# Mutations in a minibinder against FMN-dependent NADH:quinone oxidoreductase

The target is an FMN-dependent NADH:quinone oxidoreductase from Pseudomonadota, and the binder is a 70-residue miniprotein.

Target sequence: MKILHLDSSINHEFSVTRQLSAEIVRQLVATGQEHQLTYRDLVKDEISHLTGEIASGFRPVSGWPIAKARLASEQQVSDALVSEFLESEVIVLGAPMYNFSVSSQLKAWMDRIAQPGKTFSYTPTGPVGLAGGKKVIIASARGGFYAGTGLEDMDFQEQFLRKFLGFLGISCVEFIRAEGVSKGEDVKHREISRALSLIPQAITAISAAGE

Starting binder: GELVDVRVRLPDETIEVRVPAPRPPPPSRRVYLFLRVRSSDGALYLIEVEYTLEPDGTVSASGTAELLAR

Structure prediction before any mutation:
Amino acid sequence: MKILHLDSSINHEFSVTRQLSAEIVRQLVATGQEHQLTYRDLVKDEISHLTGEIASGFRPVSGWPIAKARLASEQQVSDALVSEFLESEVIVLGAPMYNFSVSSQLKAWMDRIAQPGKTFSYTPTGPVGLAGGKKVIIASARGGFYAGTGLEDMDFQEQFLRKFLGFLGISCVEFIRAEGVSKGEDVKHREISRALSLIPQAITAISAAGE
Amino acid sequence: GELVDVRVRLPDETIEVRVPAPRPPPPSRRVYLFLRVRSSDGALYLIEVEYTLEPDGTVSASGTAELLAR
């Protein structure tokens, strides 16, 4: 199985999503006969912000000139990111909440892989995703509590991730969520332990959806 | 594609695992291959092969093992 593992937490040794995503990968690769894993740390090796010049390279008809060696290098980065995304069968995504949404580093990755004619296509009835059949497990963390509360409408992180992946044609998305990680060590430990206990079910759900 | 041999130390033996030679990756990503292998005494191991881009531009492969079951 080809697995893409992405981390996007600005924290390293104390990151809840790095801990959860690593354990998801560990359990995934312990199943079946053979797996290929590609790992990318979006914080250690940051992707440049999308510019008008970079985005013009996604649309040959738009035709912005690529005049500098740096711009050619950015197109090679965009091509590599799309290629590894499209080659993957399963994606494990560490996605902490920052200011109600995804991290800036994760957003930069999202901006590079959403390309017309590669990961989605325009049709007369609207856009259609070209990345169908992929499965995603998201290690999600947040300082407060949102799921099953009166604050669900403030969760632009998980809602945005579902909509973005759905736009690319990905409907099999499982969340492994730890909430309240800023509410003291006892709450943090309890939420991490609960999230870890749900990993086997998420892996089973991903495997069943492959049928 | 081109194959390479990776030597992996187990507690009681060294095995060789033949794996695809990797394409040169960008420096910003790490590539692994995971394999399940039985030792000569029947123990099941998870073999982790890491592909590394060396400073001279060559790609090396190194392997470690984790016991899964006896």

The target site comprises a strand from Glu34 to Arg40, helical residues Arg26, Val29, Ala30 and Glu84, and loop residues Gly32, Gln33 and Asp45. All structures and binding outcomes here are computed predictions, not measurements. Each trial is compared with the baseline, the best design so far.

## Arg36Leu

Binder Arg36, in the third strand, rests against target Gln33 and shares backbone hydrogen bonds with it. The predicted effect of Arg36Leu on binding is strongly unfavorable. The variant has no reliable bound pose, perhaps because leucine suits this polar loop poorly.

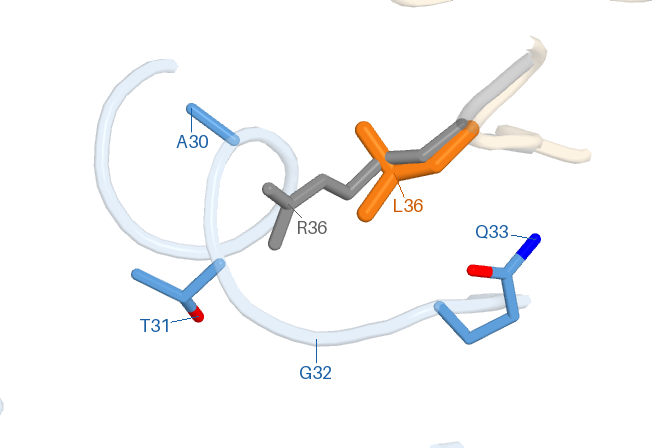
Arg36Leu overlaid on the baseline pose, with the old side chain gray, the new one orange and target Ala30 to Gln33 blue. Throughout, dashed lines are the polar contacts of just the one model drawn; the text goes by what most predictions agree on, which may be fewer bonds.

## Leu33Tyr

Binder Leu33, on the same strand, lies against target Glu34 and Gln36. With tyrosine in place, predicted binding is stronger, and this variant becomes the baseline. Tyrosine keeps both contacts, reaches target His35 and hydrogen-bonds to Glu34, suggesting that a ring with a polar tip suits this surface.

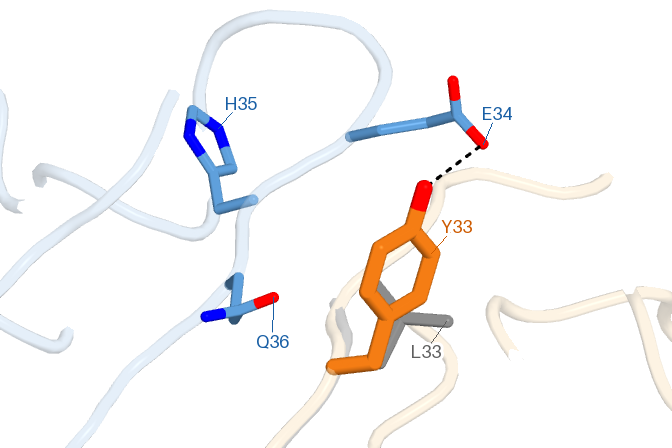
Leu33Tyr beside target Glu34, His35 and Gln36.

## Arg36Ser

Binder Arg36 hydrogen-bonds through its backbone to target Gln33. Substituting serine is expected to leave binding about the same, so arginine stays. Serine only grazes target Gly32, while binder Leu68 gains contact with target Ala30. Arginine itself therefore appears dispensable.

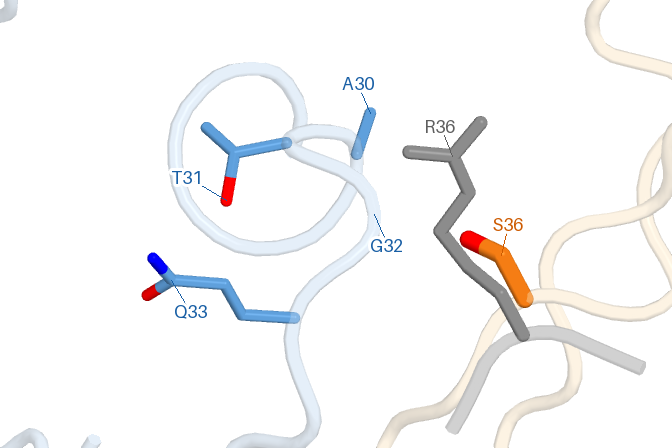
Arg36Ser beside target Ala30 to Gln33.

## Tyr32Ser

Binder Tyr32 pairs its backbone with target Leu37 and packs against it. The computed effect of serine is strongly unfavorable. No dependable pose emerges, suggesting that strand pairing needs a large side chain covering that leucine.

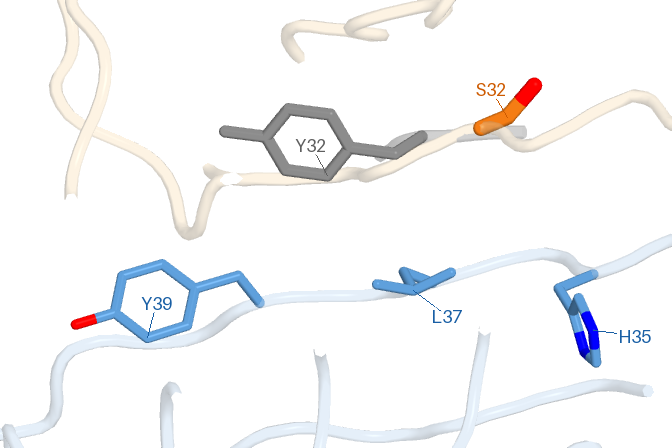
Tyr32Ser with target His35, Leu37 and Tyr39.

## Tyr32Phe + Phe34Tyr

Binder Tyr32 contacts target Leu37, while binder Phe34 touches target Val29, His35 and Leu37. With the rings exchanged, modelled binding is stronger, and both mutations carry forward. Each position keeps its contacts. Binder Leu46 and Leu68 gain target Ala30, and binder Ser28 loses its hydrogen bond to target Arg40. The binder may sit better against the helix, but neither mutation can be credited alone.

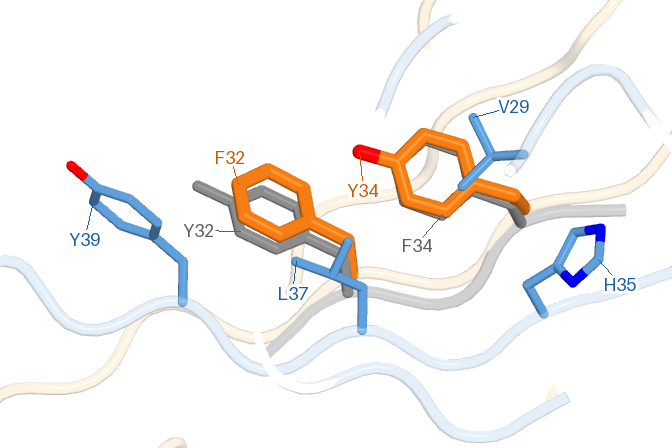
Tyr32Phe + Phe34Tyr with target Val29, His35, Leu37 and Tyr39.

## Tyr34Leu

Binder Tyr34 sits against target Val29, His35 and Leu37. Introducing leucine is predicted to make binding much weaker. Those contacts persist, but binder Leu46 and Leu68 lose target Ala30. A flat ring probably fills the space between helix and strand better.

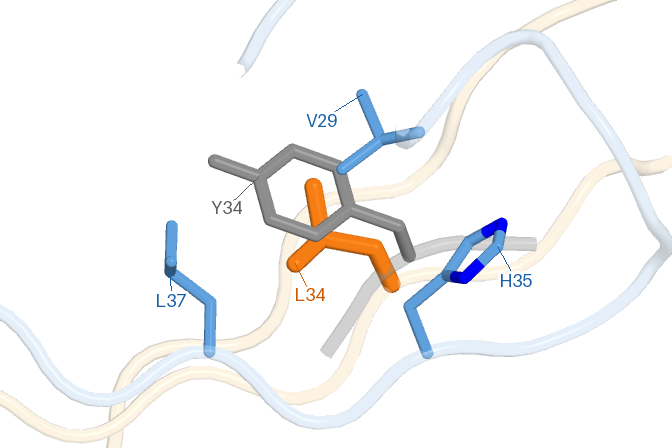
Tyr34Leu with target Val29, His35 and Leu37.

## Leu35Tyr

Binder Leu35 only brushes target Gln33 and Glu34. The predicted effect of tyrosine is unfavorable. Its ring packs against target Glu34, an added contact that does not explain the decline.

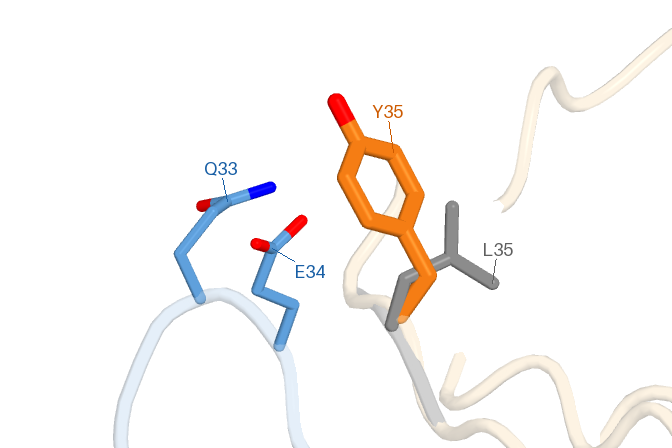
Leu35Tyr beside target Gln33 and Glu34.

## Val31Glu

Binder Val31 makes marginal contact with target Leu37 and Thr38. With glutamate in place, computed binding roughly matches the baseline, which is retained. Glutamate hydrogen-bonds to target Thr38 and binder Ser28 regains its bond to target Arg40, but lost packing on target Ala30 may offset these gains.

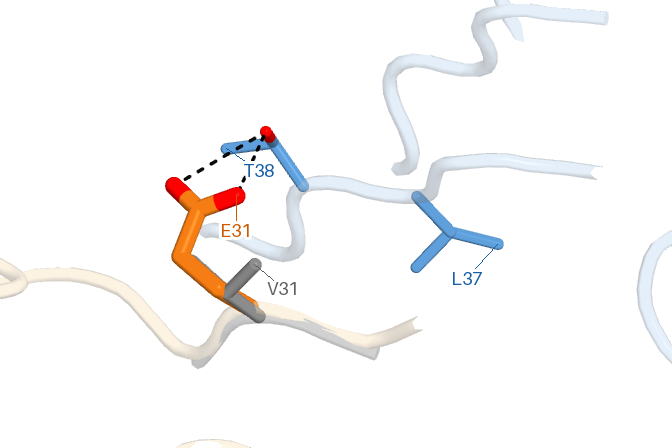
Val31Glu beside target Leu37 and Thr38.

## Tyr33Asn

Binder Tyr33 touches target Glu34 and Gln36, hydrogen-bonding to the former. Substituting asparagine is expected to weaken binding. It only skims target Glu34 and His35, and seems too short to replace either the bond or the packing.

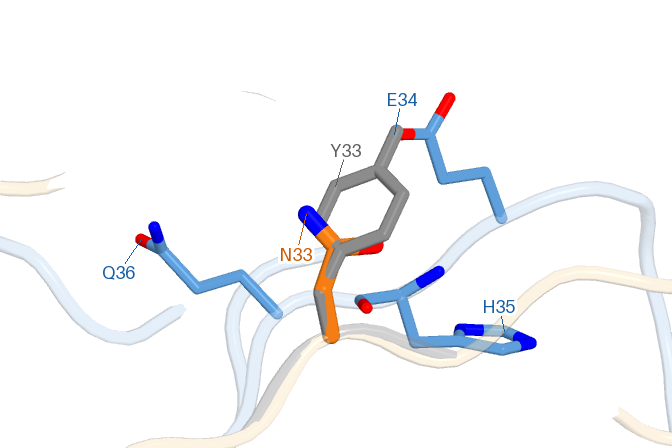
Tyr33Asn beside target Glu34, His35 and Gln36.

## Phe32Tyr + Arg36Trp

Binder Phe32 contacts target Leu37, and binder Arg36 hydrogen-bonds to the backbone of target Gly32 and Gln33. The pair's predicted effect is strongly unfavorable. Tyrosine preserves its position's contacts, whereas tryptophan trades the hydrogen bonds for packing on target Ala30, Thr31 and Gly32. Tryptophan is the likelier cause, since earlier baselines accommodate Tyr32, although it is not tested alone.

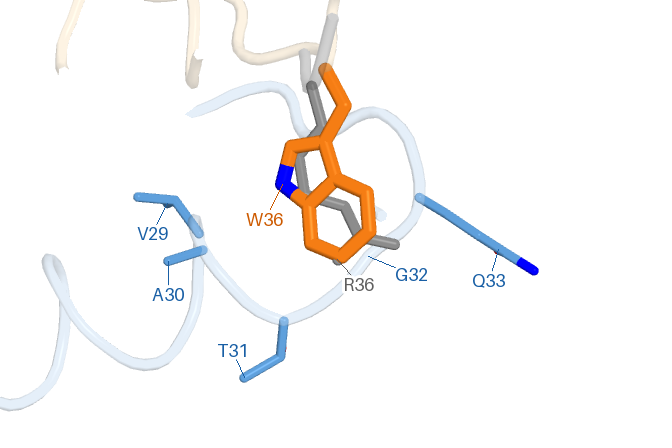
Arg36Trp beside target Val29 to Gln33.

## Arg30Ala

Binder Arg30, early in the third strand, pairs with target Tyr39 and lies against it. With alanine in place, modelled binding is far weaker. The backbone bond survives but the packing disappears, as does binder Leu68's contact with target Ala30. Arginine's long side chain probably matters as a partner for the aromatic ring.

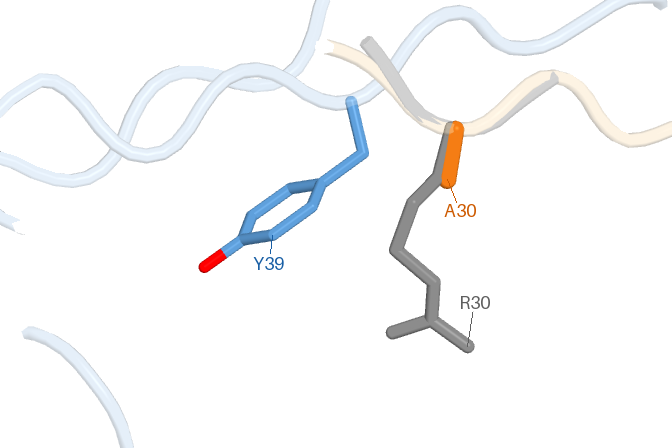
Arg30Ala beside target Tyr39.

## Ser28Arg + Arg29Leu

In the preceding loop, binder Ser28 touches target Asp45, while binder Arg29 contacts target Thr38 and Arg40 and forms a salt bridge with target Glu84. Adding both mutations is predicted to weaken binding greatly. The variant cannot be placed with confidence. Losing the salt bridge or repositioning a positive charge near target Arg40 could each contribute.

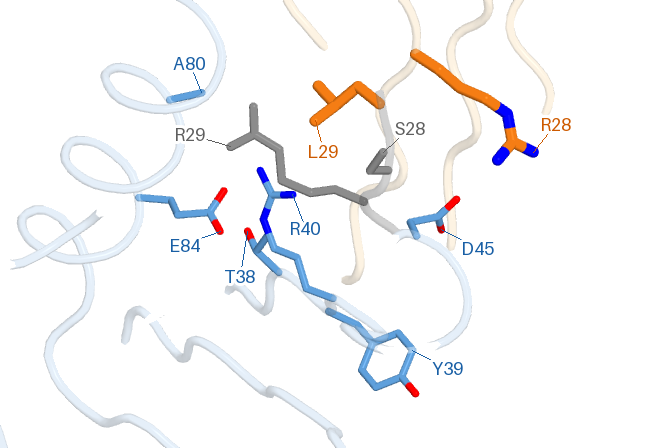
Ser28Arg + Arg29Leu overlaid on the baseline pose, near target Thr38, Arg40, Asp45 and Glu84.

## Arg30Ser + Phe32Trp

Binder Arg30 and Phe32 rest on target Tyr39 and Leu37, respectively. The computed effect of replacing both is strongly unfavorable. Serine keeps only the backbone bond, tryptophan extends to target Tyr39, and binder Glu66 loses its salt bridge with target Arg26. Shortening position 30 plausibly costs packing, as with alanine, but tryptophan may share responsibility.

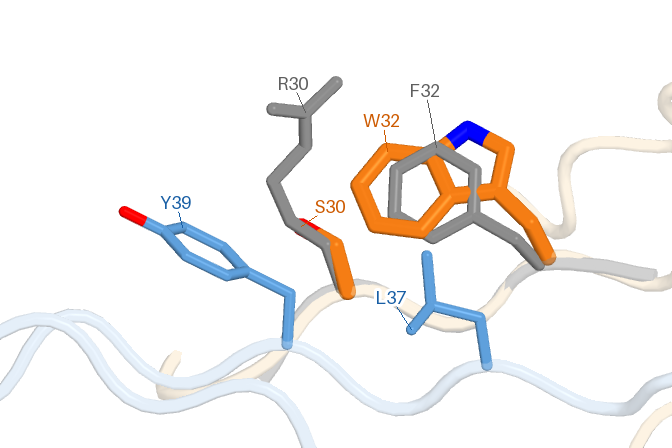
Arg30Ser + Phe32Trp with target Leu37 and Tyr39.

## Pro26Asp

Binder Pro26 lies in a loop without persistent target contact. With aspartate in place, predicted binding is stronger, and the mutation joins the baseline. Aspartate also lacks a steady partner. Binder Pro22 gains target Gln36, while packing on target Asp45 and Ala30 diminishes. The contacts offer no clear explanation, though the loop may rearrange.

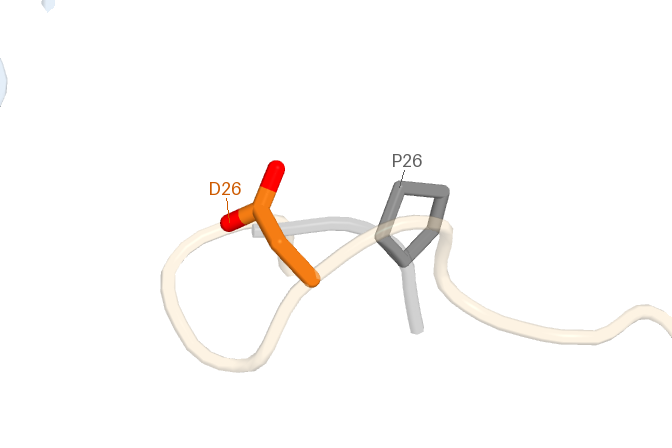
Pro26Asp, with no target residue near enough to show.

## Tyr33Lys

Binder Tyr33 spans target Glu34, His35 and Gln36. Introducing lysine is expected to make binding weaker. Lysine forms a salt bridge with target Glu34 but packs only on Gln36, so complementary charge apparently cannot replace the ring's broad contact.

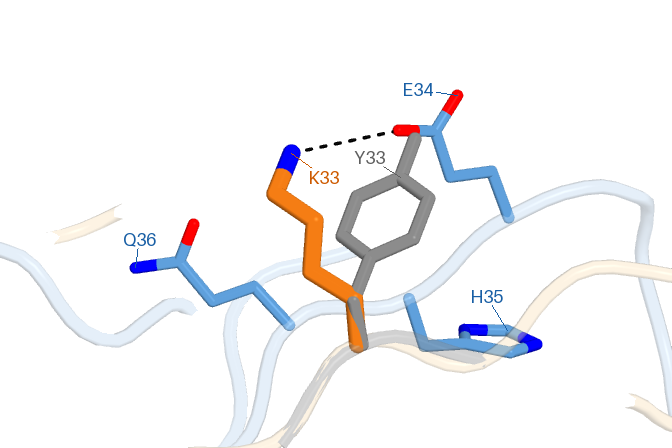
Tyr33Lys beside target Glu34, His35 and Gln36.

## Arg29Gln

Binder Arg29 now lies against target Arg40, despite their like charges. The predicted effect of glutamine is unfavorable. It keeps that contact and adds a hydrogen bond to target Arg40, so the local chemistry leaves the loss unexplained.

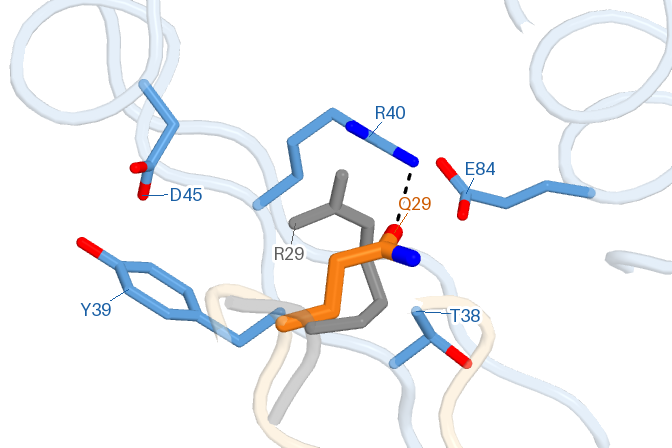
Arg29Gln near target Thr38, Arg40, Asp45 and Glu84.

## Tyr34Leu in the Asp26 background

Binder Tyr34 still contacts target Val29, His35 and Leu37. With leucine in place, modelled binding is weaker than for the baseline. Packing on target His35 disappears, and binder Leu46 loses target Val29. New salt bridges from binder Arg23 and Asp26 to target Glu87 and Arg40, respectively, seem insufficient to compensate for the ring.

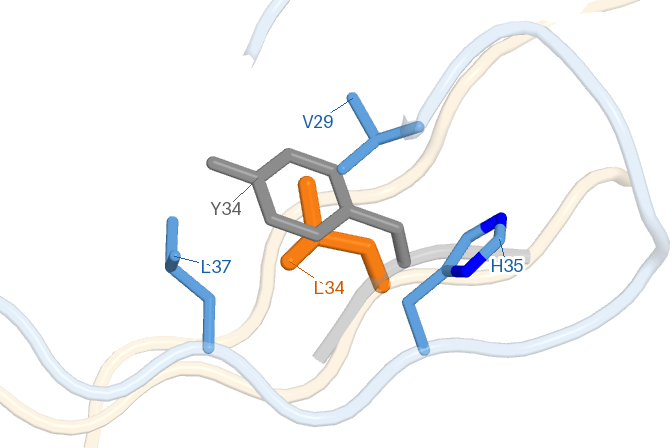
Tyr34Leu with target Val29, His35 and Leu37.

## Ser28Thr + Tyr34Asn

Binder Ser28 scarcely reaches target Asp45, while binder Tyr34 covers target Val29, His35 and Leu37. Adding both mutations is predicted to make binding much weaker. Threonine gains packing on target Asp45, but asparagine retains only target Val29 and the backbone bond to His35. Loss of the ring is the likely cause, though it is not isolated here.

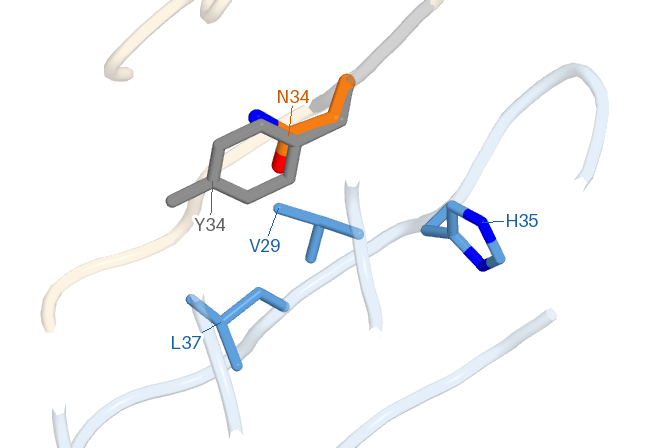
Tyr34Asn with target Val29, His35 and Leu37.

## The resulting design and the target's preferences

The best design carries Pro26Asp + Tyr32Phe + Leu33Tyr + Phe34Tyr. It is predicted to bind far better than the starting binder, through a confidently modelled interface.

Final binder: GELVDVRVRLPDETIEVRVPAPRPPDPSRRVFYYLRVRSSDGALYLIEVEYTLEPDGTVSASGTAELLAR

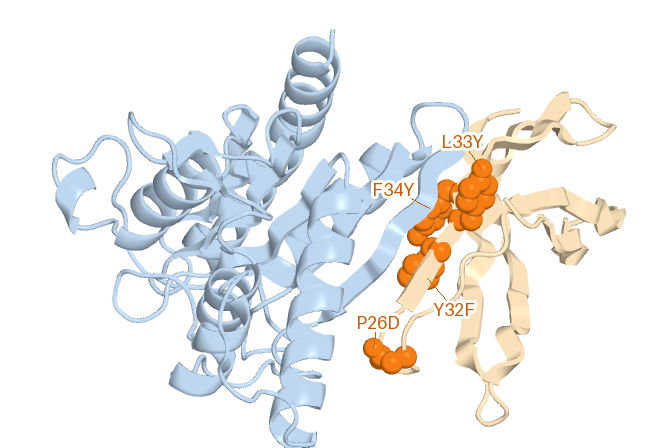
The final complex, with the target pale blue, the binder pale orange and mutated side chains as orange spheres.

The predictions favor a binder strand whose positions 30, 32, 34 and 36 pair with the backbone of target Tyr39, Leu37, His35 and Gln33. Alongside it, binder Leu46 covers target Val29 and Ala30, and binder Glu66 forms a salt bridge with target Arg26.

On the binder, they favor a long arginine at 30, aromatic rings at 32 and 34 (best as phenylalanine and tyrosine together), and tyrosine at 33 for both packing and hydrogen bonding. Position 36 accepts arginine or serine, and the loop fares best with Asp26 and Arg29.

They disfavor small side chains at binder positions 30 and 32, nonaromatic ones at 33 and 34, tyrosine at 35 and hydrophobic residues at 36. In these models, a new hydrogen bond or salt bridge does not make up for lost aromatic packing.